Researcher: The surface this nanobody covers is a mostly helical patch, with aromatic side chains among charged and polar ones, on an Lrp/AsnC family transcriptional regulator, the leucine-responsive regulatory protein from Aeromonadales.

The target sequence is: MIDLDTSDLQLLCALRDDCRLSLRDLGEKCSLSAPAVSARIRRLEQAGVIRGYTVTLSDSAFALEVEALIYTKVRFNSIPDYLEYMRSSLAVSSCLKIADEYSYMAIASFKSISQLNNFAMYLEQNFGQSRISIILKKEFINRVPLNFENNCN

The starting nanobody is: EVQLVESGGGLVQPGGSLRLSCAASGFKFNLATMSWVRQAPGKGLEWVATIHPDGIEEDYVDSVKGRFTISRDNAKKSLYLQMNSLRAEDTAVYYCAKIEGRSISGAYRGQGTLVTVSS

Computed backbone of the complex, before any changes:
């Protein structure tokens, strides 16, 4: 692990807000030259502090009308098969091992309640008891809980 | 280790039918979402259809809806594509694919089977 200095934290905060900023724009926000920004970003990527960059997509653009948290009491001997199924699924965006009697939680999106129901029934038939919580609204997601002396305005 | 072998391609006239087969091995087929992808001459790979492990959930590219039917037999570890009302634009090499959240170009797939639709 590397130590993060104040400039690293300011840079990470700026990238959290908008990772499409130019090196010049990032430099202005962080009081760094563009080459210094570039060198810091490369170092943070190499160290695994920045794990990647991606896009966020609208579910409705893909006719995904229902999203759910799906908790499963995965039987111990079924864990490898459960994970293989989850990795192959095109509906699942996240699969988490949790400290609960329902040992795994997945986040998945579907075109209909019928698809959700079929998915959950498949999980119960093959891996263990499952419980569904339909997501009604995402107030916010994927916000890194960082406090850089209020630099993450 | 993942092995996918396509068969059933050939030359057919417009309006004809073909049934493609794919034999799978080296993974737990009954747990895998499976797809057909195709590559027309001089073009990139195009997703055609996907079927979920339960054998119920299916999806198709719009250009083949109503004409193609994807199916699977988990006991035989086999994937199928029934192609009806074939058109010249369906001419392509067809690949059985195990995508796993990869891009279609990075997915596991076999050697392909050529379908030519021509008078």
């Amino acid at each position: 692990m590397i130590d993060l200095d104040t400039s690293d934290l300011q840079l990470l905060c700026a990238l959290r807000d908008d990772c499409r900023l130019s090196l010049r724009d990032l430099g202005e926000k962080c009081s760094l030259s563009a080459p210094a920004v570039s060198a810091r970003i490369r170092r943070l990527e190499q160290a695994g502090v920045i794990r990647g960059y991606t896009v966020t997509l609208s579910d409705s653009a893909f006719a995904l009308e229902v999203e759910a948290l799906i908790y499963t009491k995965v039987r111990f001997n079924s864990i490898p098969d459960y994970l293989e199924y989850m990795r192959s699924s095109l509906a699942v965006s996240s699969c988490l091992k949790i400290a609960d009697e329902y040992s795994y939680m997945a986040i998945a999106s579907f075109k209909s309640i019928s698809q959700l129901n079929n998915f959950a029934m498949y999980l119960e038939q093959n891996f263990g008891q499952s419980r569904i919580s339909i997501i009604l609204k995402k107030e916010f997601i994927n916000r890194v809980p960082l406090n850089f002396e209020n630099n993450c305005n | 280790e993942v092995q996918l072998v396509e068969s059933g391609g050939g030359l057919v006239q417009p309006g004809g039918s073909l049934r493609l087969s794919c034999a799978a091995s080296g993974f737990k087929f009954n747990l895998a979402t499976m797809s057909w992808v195709r590559q027309a001459p001089g073009k990139g790979l195009e997703w055609v259809a996907t079927i979920h492990p339960d054998g119920i959930e299916e999806d198709y590219v719009d250009s083949v809806k109503g004409r193609f039917t994807i199916s699977r037999d988990n006991a035989k570890k086999s994937l199928y594509l029934q192609m009806n009302s074939l058109r010249a634009e369906d001419t392509a090499v067809y690949y059985c694919a195990k995508i796993e959240g990869r891009s279609i170009s990075g997915a596991y797939r076999g050697q392909g089977t050529l379908v030519t639709v021509s008078s």

Numbering is sequential along each chain, with no antibody scheme. How do the two meet?

Modeller: The binder's CDR1 loop spans target Asp81, Ser88, Leu90 and Phe127, while CDR2 reaches target Tyr85, Lys111, Gln115, Asn118 and Tyr122. All structures and binding effects here are computed, not measured, and may be mistaken. Each step mutates the incumbent, the best binder so far, and is judged against it.

Researcher: What does p.Ala32Leu + p.Asp54Leu do?

Modeller: Binder Ala32 grazes target Ser88, and Asp54 rests against target Tyr122. The pair is predicted to diminish binding sharply and is dropped. No reliable bound arrangement emerges, so neither leucine can be singled out.

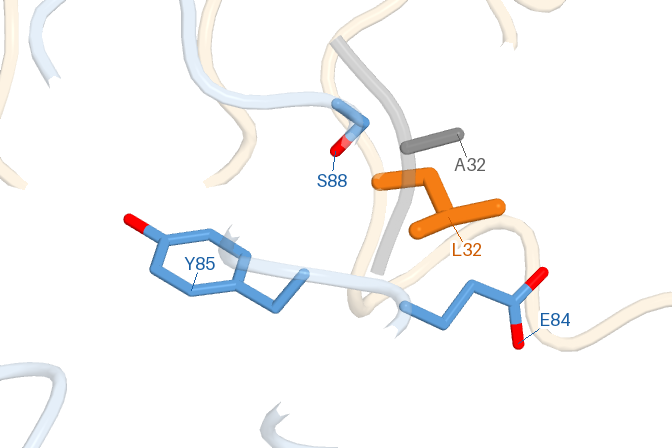
Close-up of p.Ala32Leu, with the old side chain gray, the new one orange, and target Glu84, Tyr85 and Ser88 blue. Dashes in these pictures mark polar contacts in a single prediction; the text counts only contacts that most of the models share.

Researcher: And p.Asp54Ser + p.Arg102Gly?

Modeller: Asp54 lies against target Tyr122, while Arg102, in CDR3, has no lasting contact. Predicted binding is improved, making this the incumbent. Ser54 keeps the tyrosine contact, Gly102 forms a backbone-to-backbone hydrogen bond with target Arg87, and binder His52 now meets target Tyr85 and Tyr122, hydrogen-bonding to the former. Glycine's flexibility may let CDR3 approach, though either mutation could contribute.

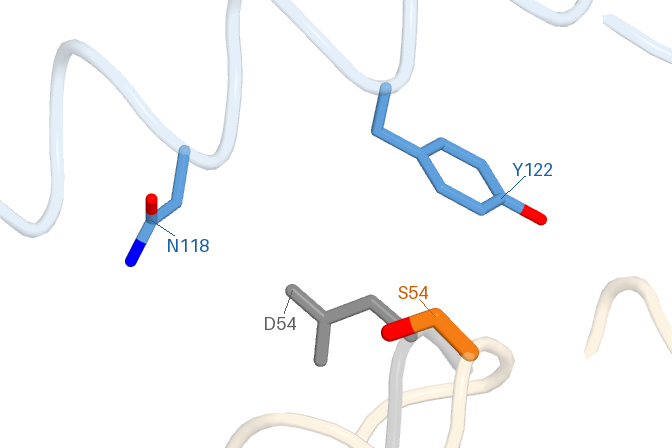
The p.Asp54Ser mutation beside target Asn118 and Tyr122.

Researcher: What about p.Glu57Tyr?

Modeller: Glu57, in CDR2, hydrogen-bonds to target Asn118. Replacing it is expected to hurt badly, so glutamate stays. The variant cannot be placed with confidence; perhaps a bulky ring fits this polar spot poorly.

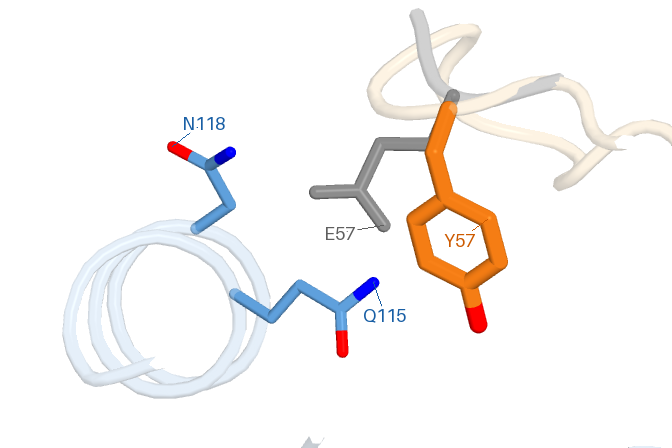
The p.Glu57Tyr variant laid onto the earlier design's pose, near target Gln115 and Asn118.

Researcher: How does p.Leu31Val + p.Ser54Trp fare?

Modeller: Binder Leu31 touches target Asp81, Glu84 and Phe127, and Ser54 touches target Tyr122. Predicted binding is essentially unchanged, and the incumbent stands. Val31 trades target Asp81 for Tyr85 and makes a backbone hydrogen bond to target Ser88. Trp54 spreads over target Tyr85, Asn118, Phe119 and Tyr122, and binder Lys98 gains a salt bridge to target Glu84. Binder His52 loses its contacts, however, which may cancel the gains.

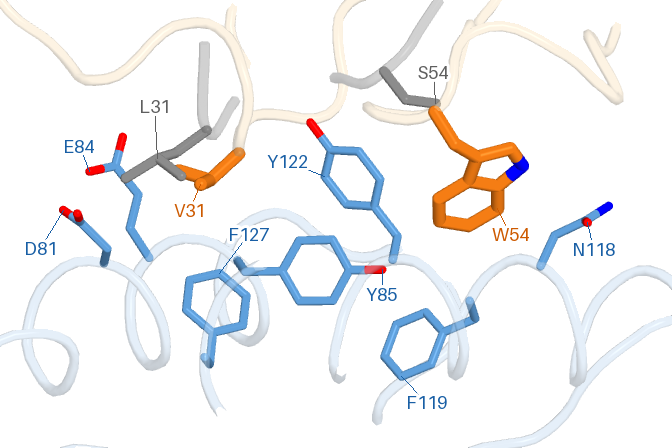
Mutations p.Leu31Val + p.Ser54Trp among target Asp81, Glu84, Tyr85, Asn118, Phe119, Tyr122 and Phe127.

Researcher: What happens with p.Glu100Ser + p.Gly102Phe, in CDR3?

Modeller: Glu100 only brushes target Arg87, whose backbone bonds to that of binder Gly102. The variant is expected to be a weaker binder and is set aside. Ser100 remains marginal, while Phe102 leans on target Leu90 and Val92 without the backbone bond. The new hydrophobic contact may not repay that loss.

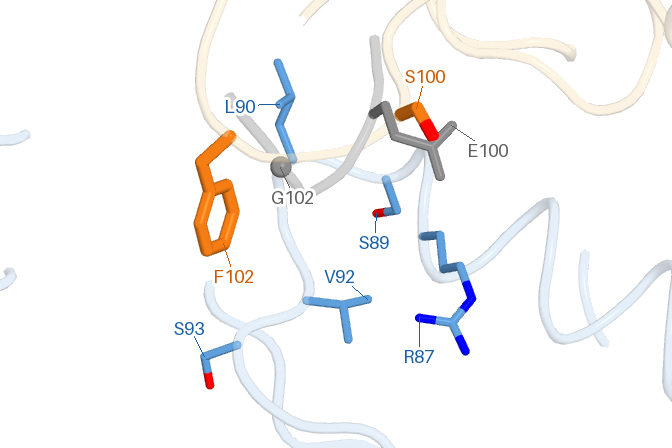
Mutations p.Glu100Ser + p.Gly102Phe near target Arg87, Leu90 and Val92.

Researcher: And p.Asn30Tyr, in CDR1?

Modeller: In the incumbent, Asn30 scarcely reaches target Tyr122. This mutation is predicted to boost binding and is carried forward. Tyr30 hydrogen-bonds to target Asp81 and makes a backbone hydrogen bond to Tyr122. Its longer, hydroxyl-tipped side chain plausibly helps tie the loop to both helices.

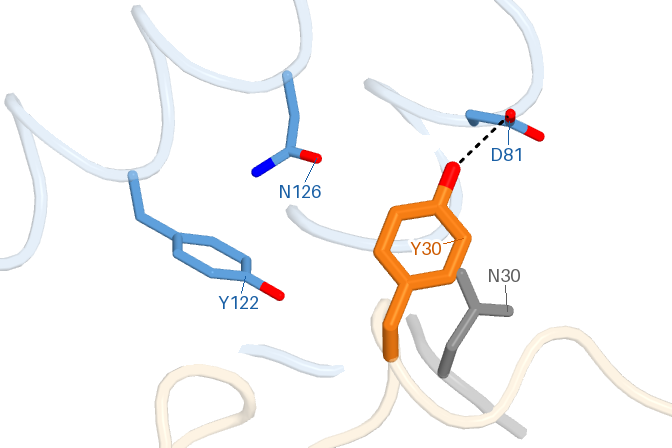
The p.Asn30Tyr mutation with target Asp81, Tyr122 and Asn126.

Researcher: What comes of p.Ser54Met?

Modeller: Binder Ser54 sits against target Tyr122. The swap is predicted to be severely damaging, so serine remains. No dependable complex is available to explain why, and size alone seems unlikely, since tryptophan is accommodated alongside Val31.

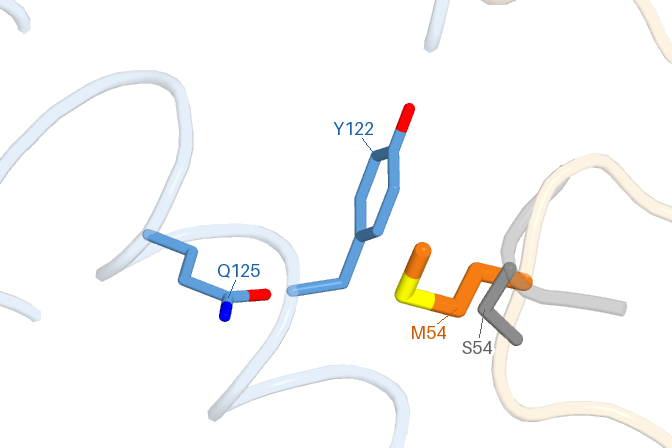
The p.Ser54Met mutation near target Tyr122 and Gln125.

Researcher: What about p.Thr33Ile + p.Asp59Gly?

Modeller: Thr33, in CDR1, hydrogen-bonds to target Ser88 through both backbone and side chain, and touches target Leu90. Asp59, in CDR2, forms a salt bridge with target Lys111. Predicted binding is greatly reduced, and both mutations are discarded. The binder finds no convincing placement. Losing the hydroxyl, the charge or both could be responsible.

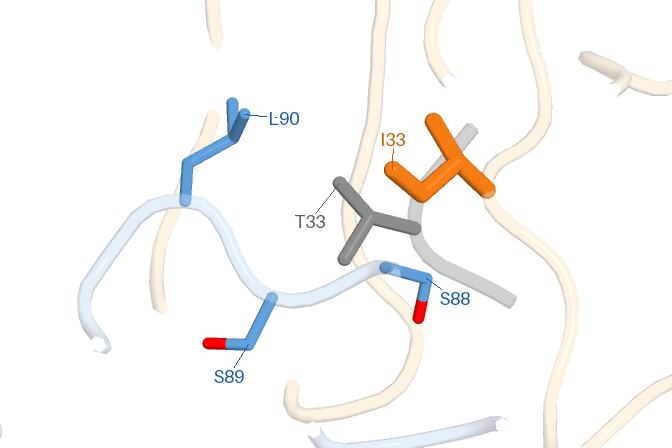
The p.Thr33Ile mutation beside target Ser88, Ser89 and Leu90.

Researcher: And p.Thr33His alone?

Modeller: Thr33 again starts with its links to target Ser88 and Leu90. Histidine is expected to hurt greatly and is not kept. It hydrogen-bonds to Ser88 and touches target Tyr85 and Ser89, but leaves Leu90. Binder Lys28 also loses its packing against target Asp81, while binder Tyr30 and Pro53 lose their links to target Tyr122. The larger ring seems to gain local contacts by displacing its neighbours.

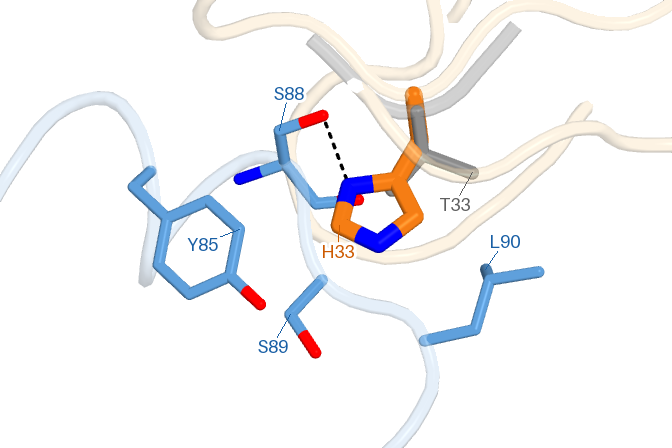
The p.Thr33His mutation among target Tyr85, Ser88, Ser89 and Leu90.

Researcher: How does the step p.Ala32Tyr + p.Glu57Asp turn out?

Modeller: Ala32 skims target Ser88, while Glu57 touches target Gln115 and hydrogen-bonds to target Asn118. The pair is predicted to be advantageous and joins the incumbent. Tyr32 lies against target Glu84 and Ser88, hydrogen-bonding to the glutamate. Asp57 preserves its predecessor's contacts, and binder Ile104 now reaches target Leu90. The tyrosine's new interactions are a plausible cause, but neither mutation is tested alone.

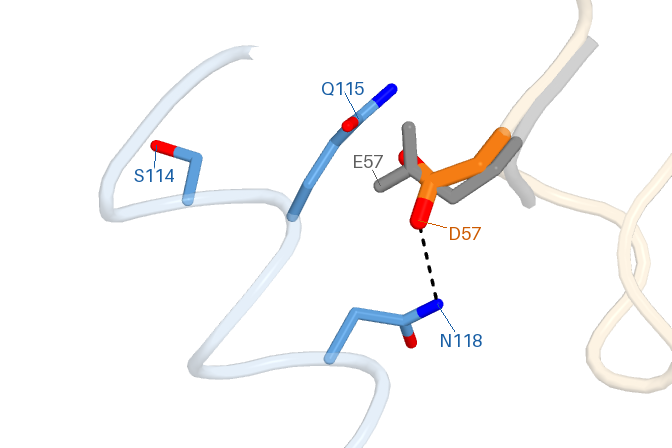
The p.Glu57Asp mutation with target Ser114, Gln115 and Asn118.

Researcher: What does p.His52Ser + p.Asp57Glu do?

Modeller: His52, in CDR2, contacts target Tyr85 and Tyr122, while Asp57 engages target Gln115 and Asn118. The pair is predicted to be tolerated, without displacing the incumbent. Ser52 has no steady partner, Glu57 keeps the same ones, and binder Tyr30 loses a contact with target Asn126. The contacts do not explain why these losses cost so little.

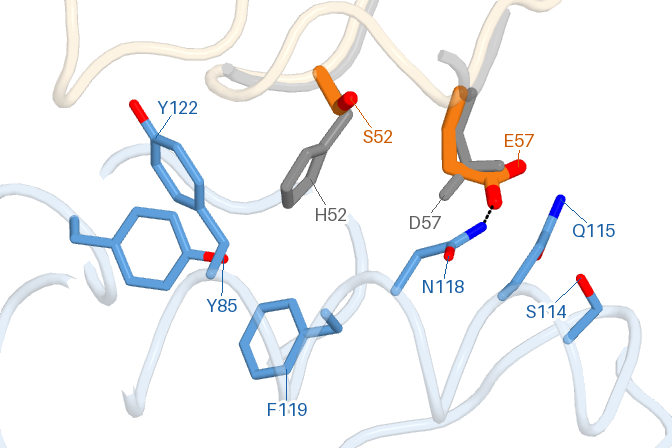
Mutations p.His52Ser + p.Asp57Glu near target Tyr85, Gln115, Asn118 and Tyr122.

Researcher: And p.Ile99Leu + p.Gly102Glu?

Modeller: Ile99, in CDR3, makes a backbone hydrogen bond to target Ser88 and touches target Leu90; Gly102 pairs with the backbone of target Arg87. This is expected to be a much weaker binder and is dropped. Leu99 loses steady contact and Glu102 merely grazes Leu90. The loop's fit may depend on isoleucine's branching, glycine's freedom or both.

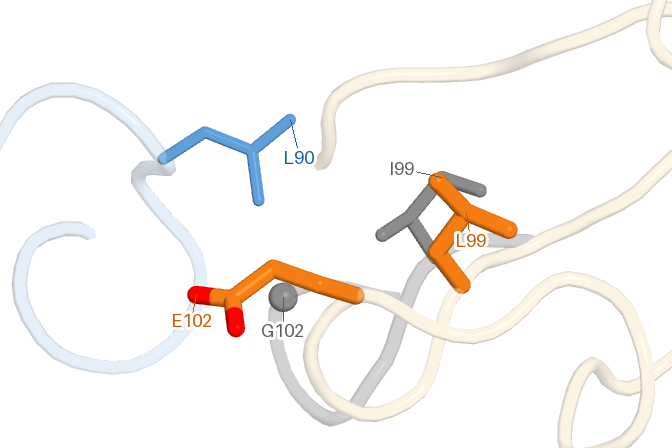
Mutations p.Ile99Leu + p.Gly102Glu near target Leu90, with the old binder laid onto the new pose.

Researcher: What about p.Met34Phe?

Modeller: Met34, in CDR1, has no stable contact with the target. Predicted binding is about the same, and methionine stays. Phe34 makes no steady contact either, which probably explains the indifference, although binder Leu31 slips off target Glu84.

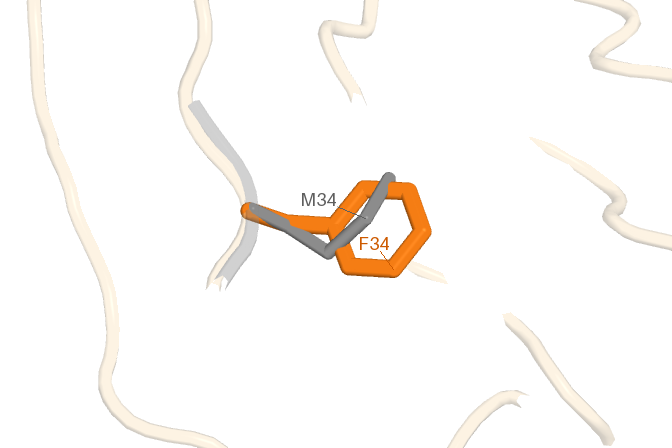
The p.Met34Phe mutation, with no target residue close enough to draw.

Researcher: How does p.Pro53Ile + p.Ile99His fare?

Modeller: Pro53, in CDR2, nestles against target Tyr85 and Tyr122, and Ile99 engages target Ser88 and Leu90. Together the mutations are predicted to diminish binding steeply, so the incumbent holds. With no trustworthy complex, it is unclear whether one loop or both are disturbed.

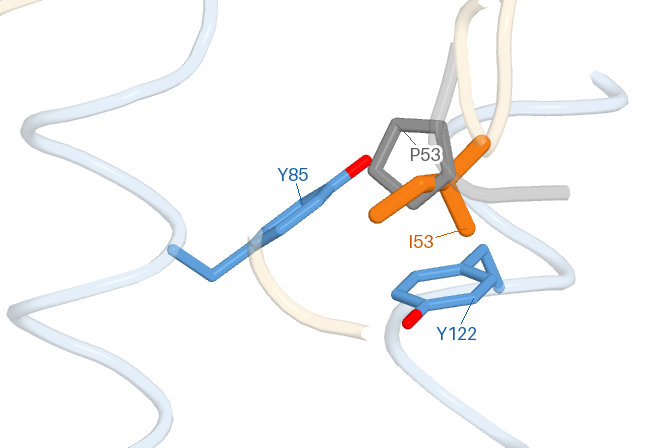
The p.Pro53Ile mutation beside target Tyr85 and Tyr122.

Researcher: And p.Ser54Tyr?

Modeller: Ser54 now hydrogen-bonds to target Asn118 as well as touching target Tyr122. Tyrosine leaves predicted binding roughly unchanged and is not adopted. It covers target Asn118, Phe119 and Tyr122 without that bond, while binder His52 loses target Tyr85 and binder Tyr30 loses target Asn126. As with tryptophan, the ring appears to exchange one set of contacts for another.

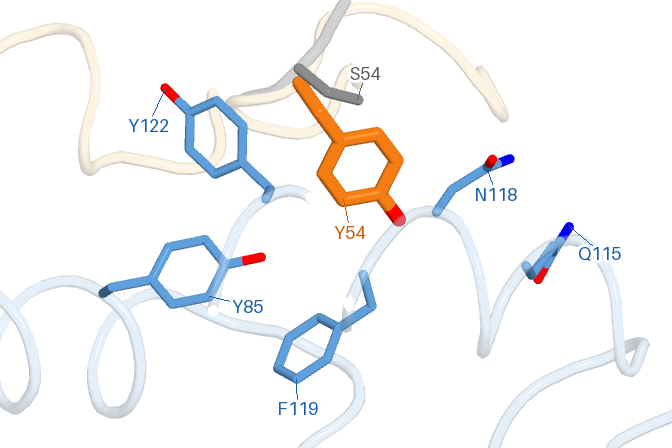
The p.Ser54Tyr mutation among target Tyr85, Gln115, Asn118, Phe119 and Tyr122.

Researcher: What happens with p.Leu31Gly?

Modeller: Leu31 presses against target Asp81, Glu84 and Phe127. Glycine is predicted to be highly damaging, so leucine stays. No clear binding mode survives, probably because removing the side chain sacrifices hydrophobic packing and loosens CDR1.

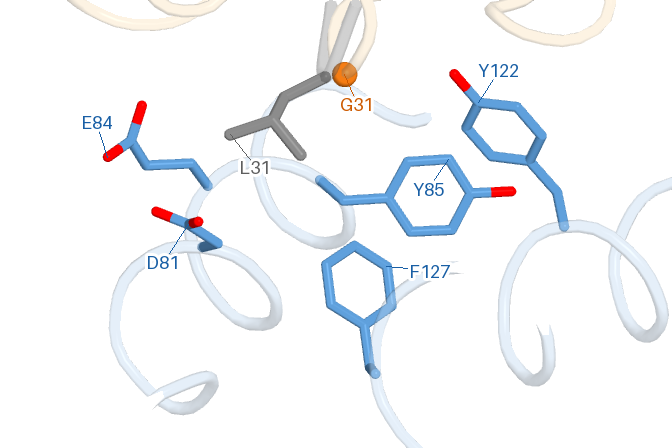
The p.Leu31Gly variant laid onto the earlier design's pose, near target Asp81, Glu84 and Phe127.

Researcher: What about p.Pro53Ala + p.Ser54Asp?

Modeller: Pro53 contacts target Tyr85 and Tyr122, and Ser54 contacts target Asn118 and Tyr122. The pair is predicted to be tolerated, with no clear gain, so the incumbent remains. Ala53 keeps both tyrosines and adds a backbone hydrogen bond to Tyr122, while binder His52 gains target Phe119. Binder Asp54 and Ile56 lose their hold on Asn118, and binder Thr33 loses its bond to the backbone of target Ser88. These shifts may balance.

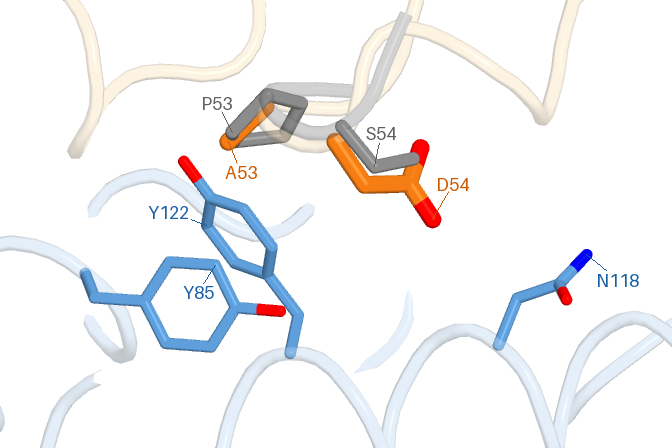
Mutations p.Pro53Ala + p.Ser54Asp with target Tyr85, Asn118 and Tyr122.

Researcher: And p.Ser54Asp + p.Ser105Leu?

Modeller: Ser54 engages target Asn118 and Tyr122, whereas Ser105, in CDR3, has no regular partner. Predicted binding is reduced, and neither mutation is kept. Asp54 retains only Tyr122, and Leu105 finds no steady contact. Binder Thr33 and Ile56 suffer the same losses as in the previous step, and binder Ile104 leaves target Leu90. Aspartate may carry a cost that Ala53 offsets, though Leu105 could also be at fault.

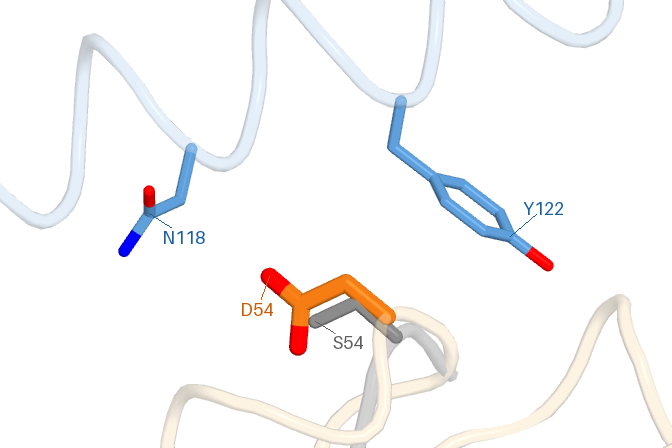
The p.Ser54Asp mutation beside target Asn118 and Tyr122.

Researcher: Which design is best overall?

Modeller: The incumbent carrying p.Asn30Tyr + p.Ala32Tyr + p.Asp54Ser + p.Glu57Asp + p.Arg102Gly, which is expected to be a much stronger binder than the starting nanobody.

Its sequence is: EVQLVESGGGLVQPGGSLRLSCAASGFKFYLYTMSWVRQAPGKGLEWVATIHPSGIDEDYVDSVKGRFTISRDNAKKSLYLQMNSLRAEDTAVYYCAKIEGGSISGAYRGQGTLVTVSS

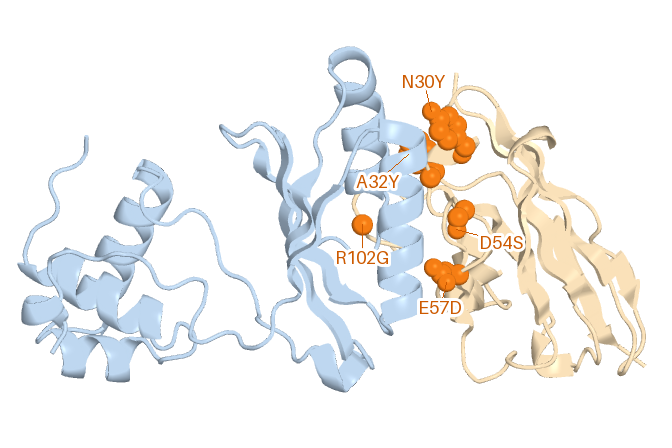
The whole final complex, with the target pale blue, the binder pale orange, and side chains that differ from the start as orange spheres.

Researcher: What does this target want from a binder?

Modeller: In CDR1, the predictions favor hydrogen-bonding tyrosines at 30 and 32, facing target Asp81 and Glu84, with binder Lys28 also pairing with Asp81. Position 31 prefers a hydrophobic side chain against target Phe127, and position 33 a compact threonine that bonds to target Ser88.

In CDR2, they favor a small residue at 53 against target Tyr85 and Tyr122, serine at 54, either acidic residue at 57 for target Asn118, and aspartate at 59 opposite target Lys111. In CDR3, they favor Ile99 and Gly102, whose backbones bond to target Ser88 and Arg87, with binder Ile99 and Ile104 covering target Leu90. Several of these preferences rest on paired mutations or on contacts alone.

The predictions argue against glycine at 31, histidine at 33, methionine at 54 and tyrosine at 57, and against giving up the CDR3 backbone bonds. They reward added bulk where the existing contacts survive, but not where a larger side chain wins new contacts at its neighbours' expense.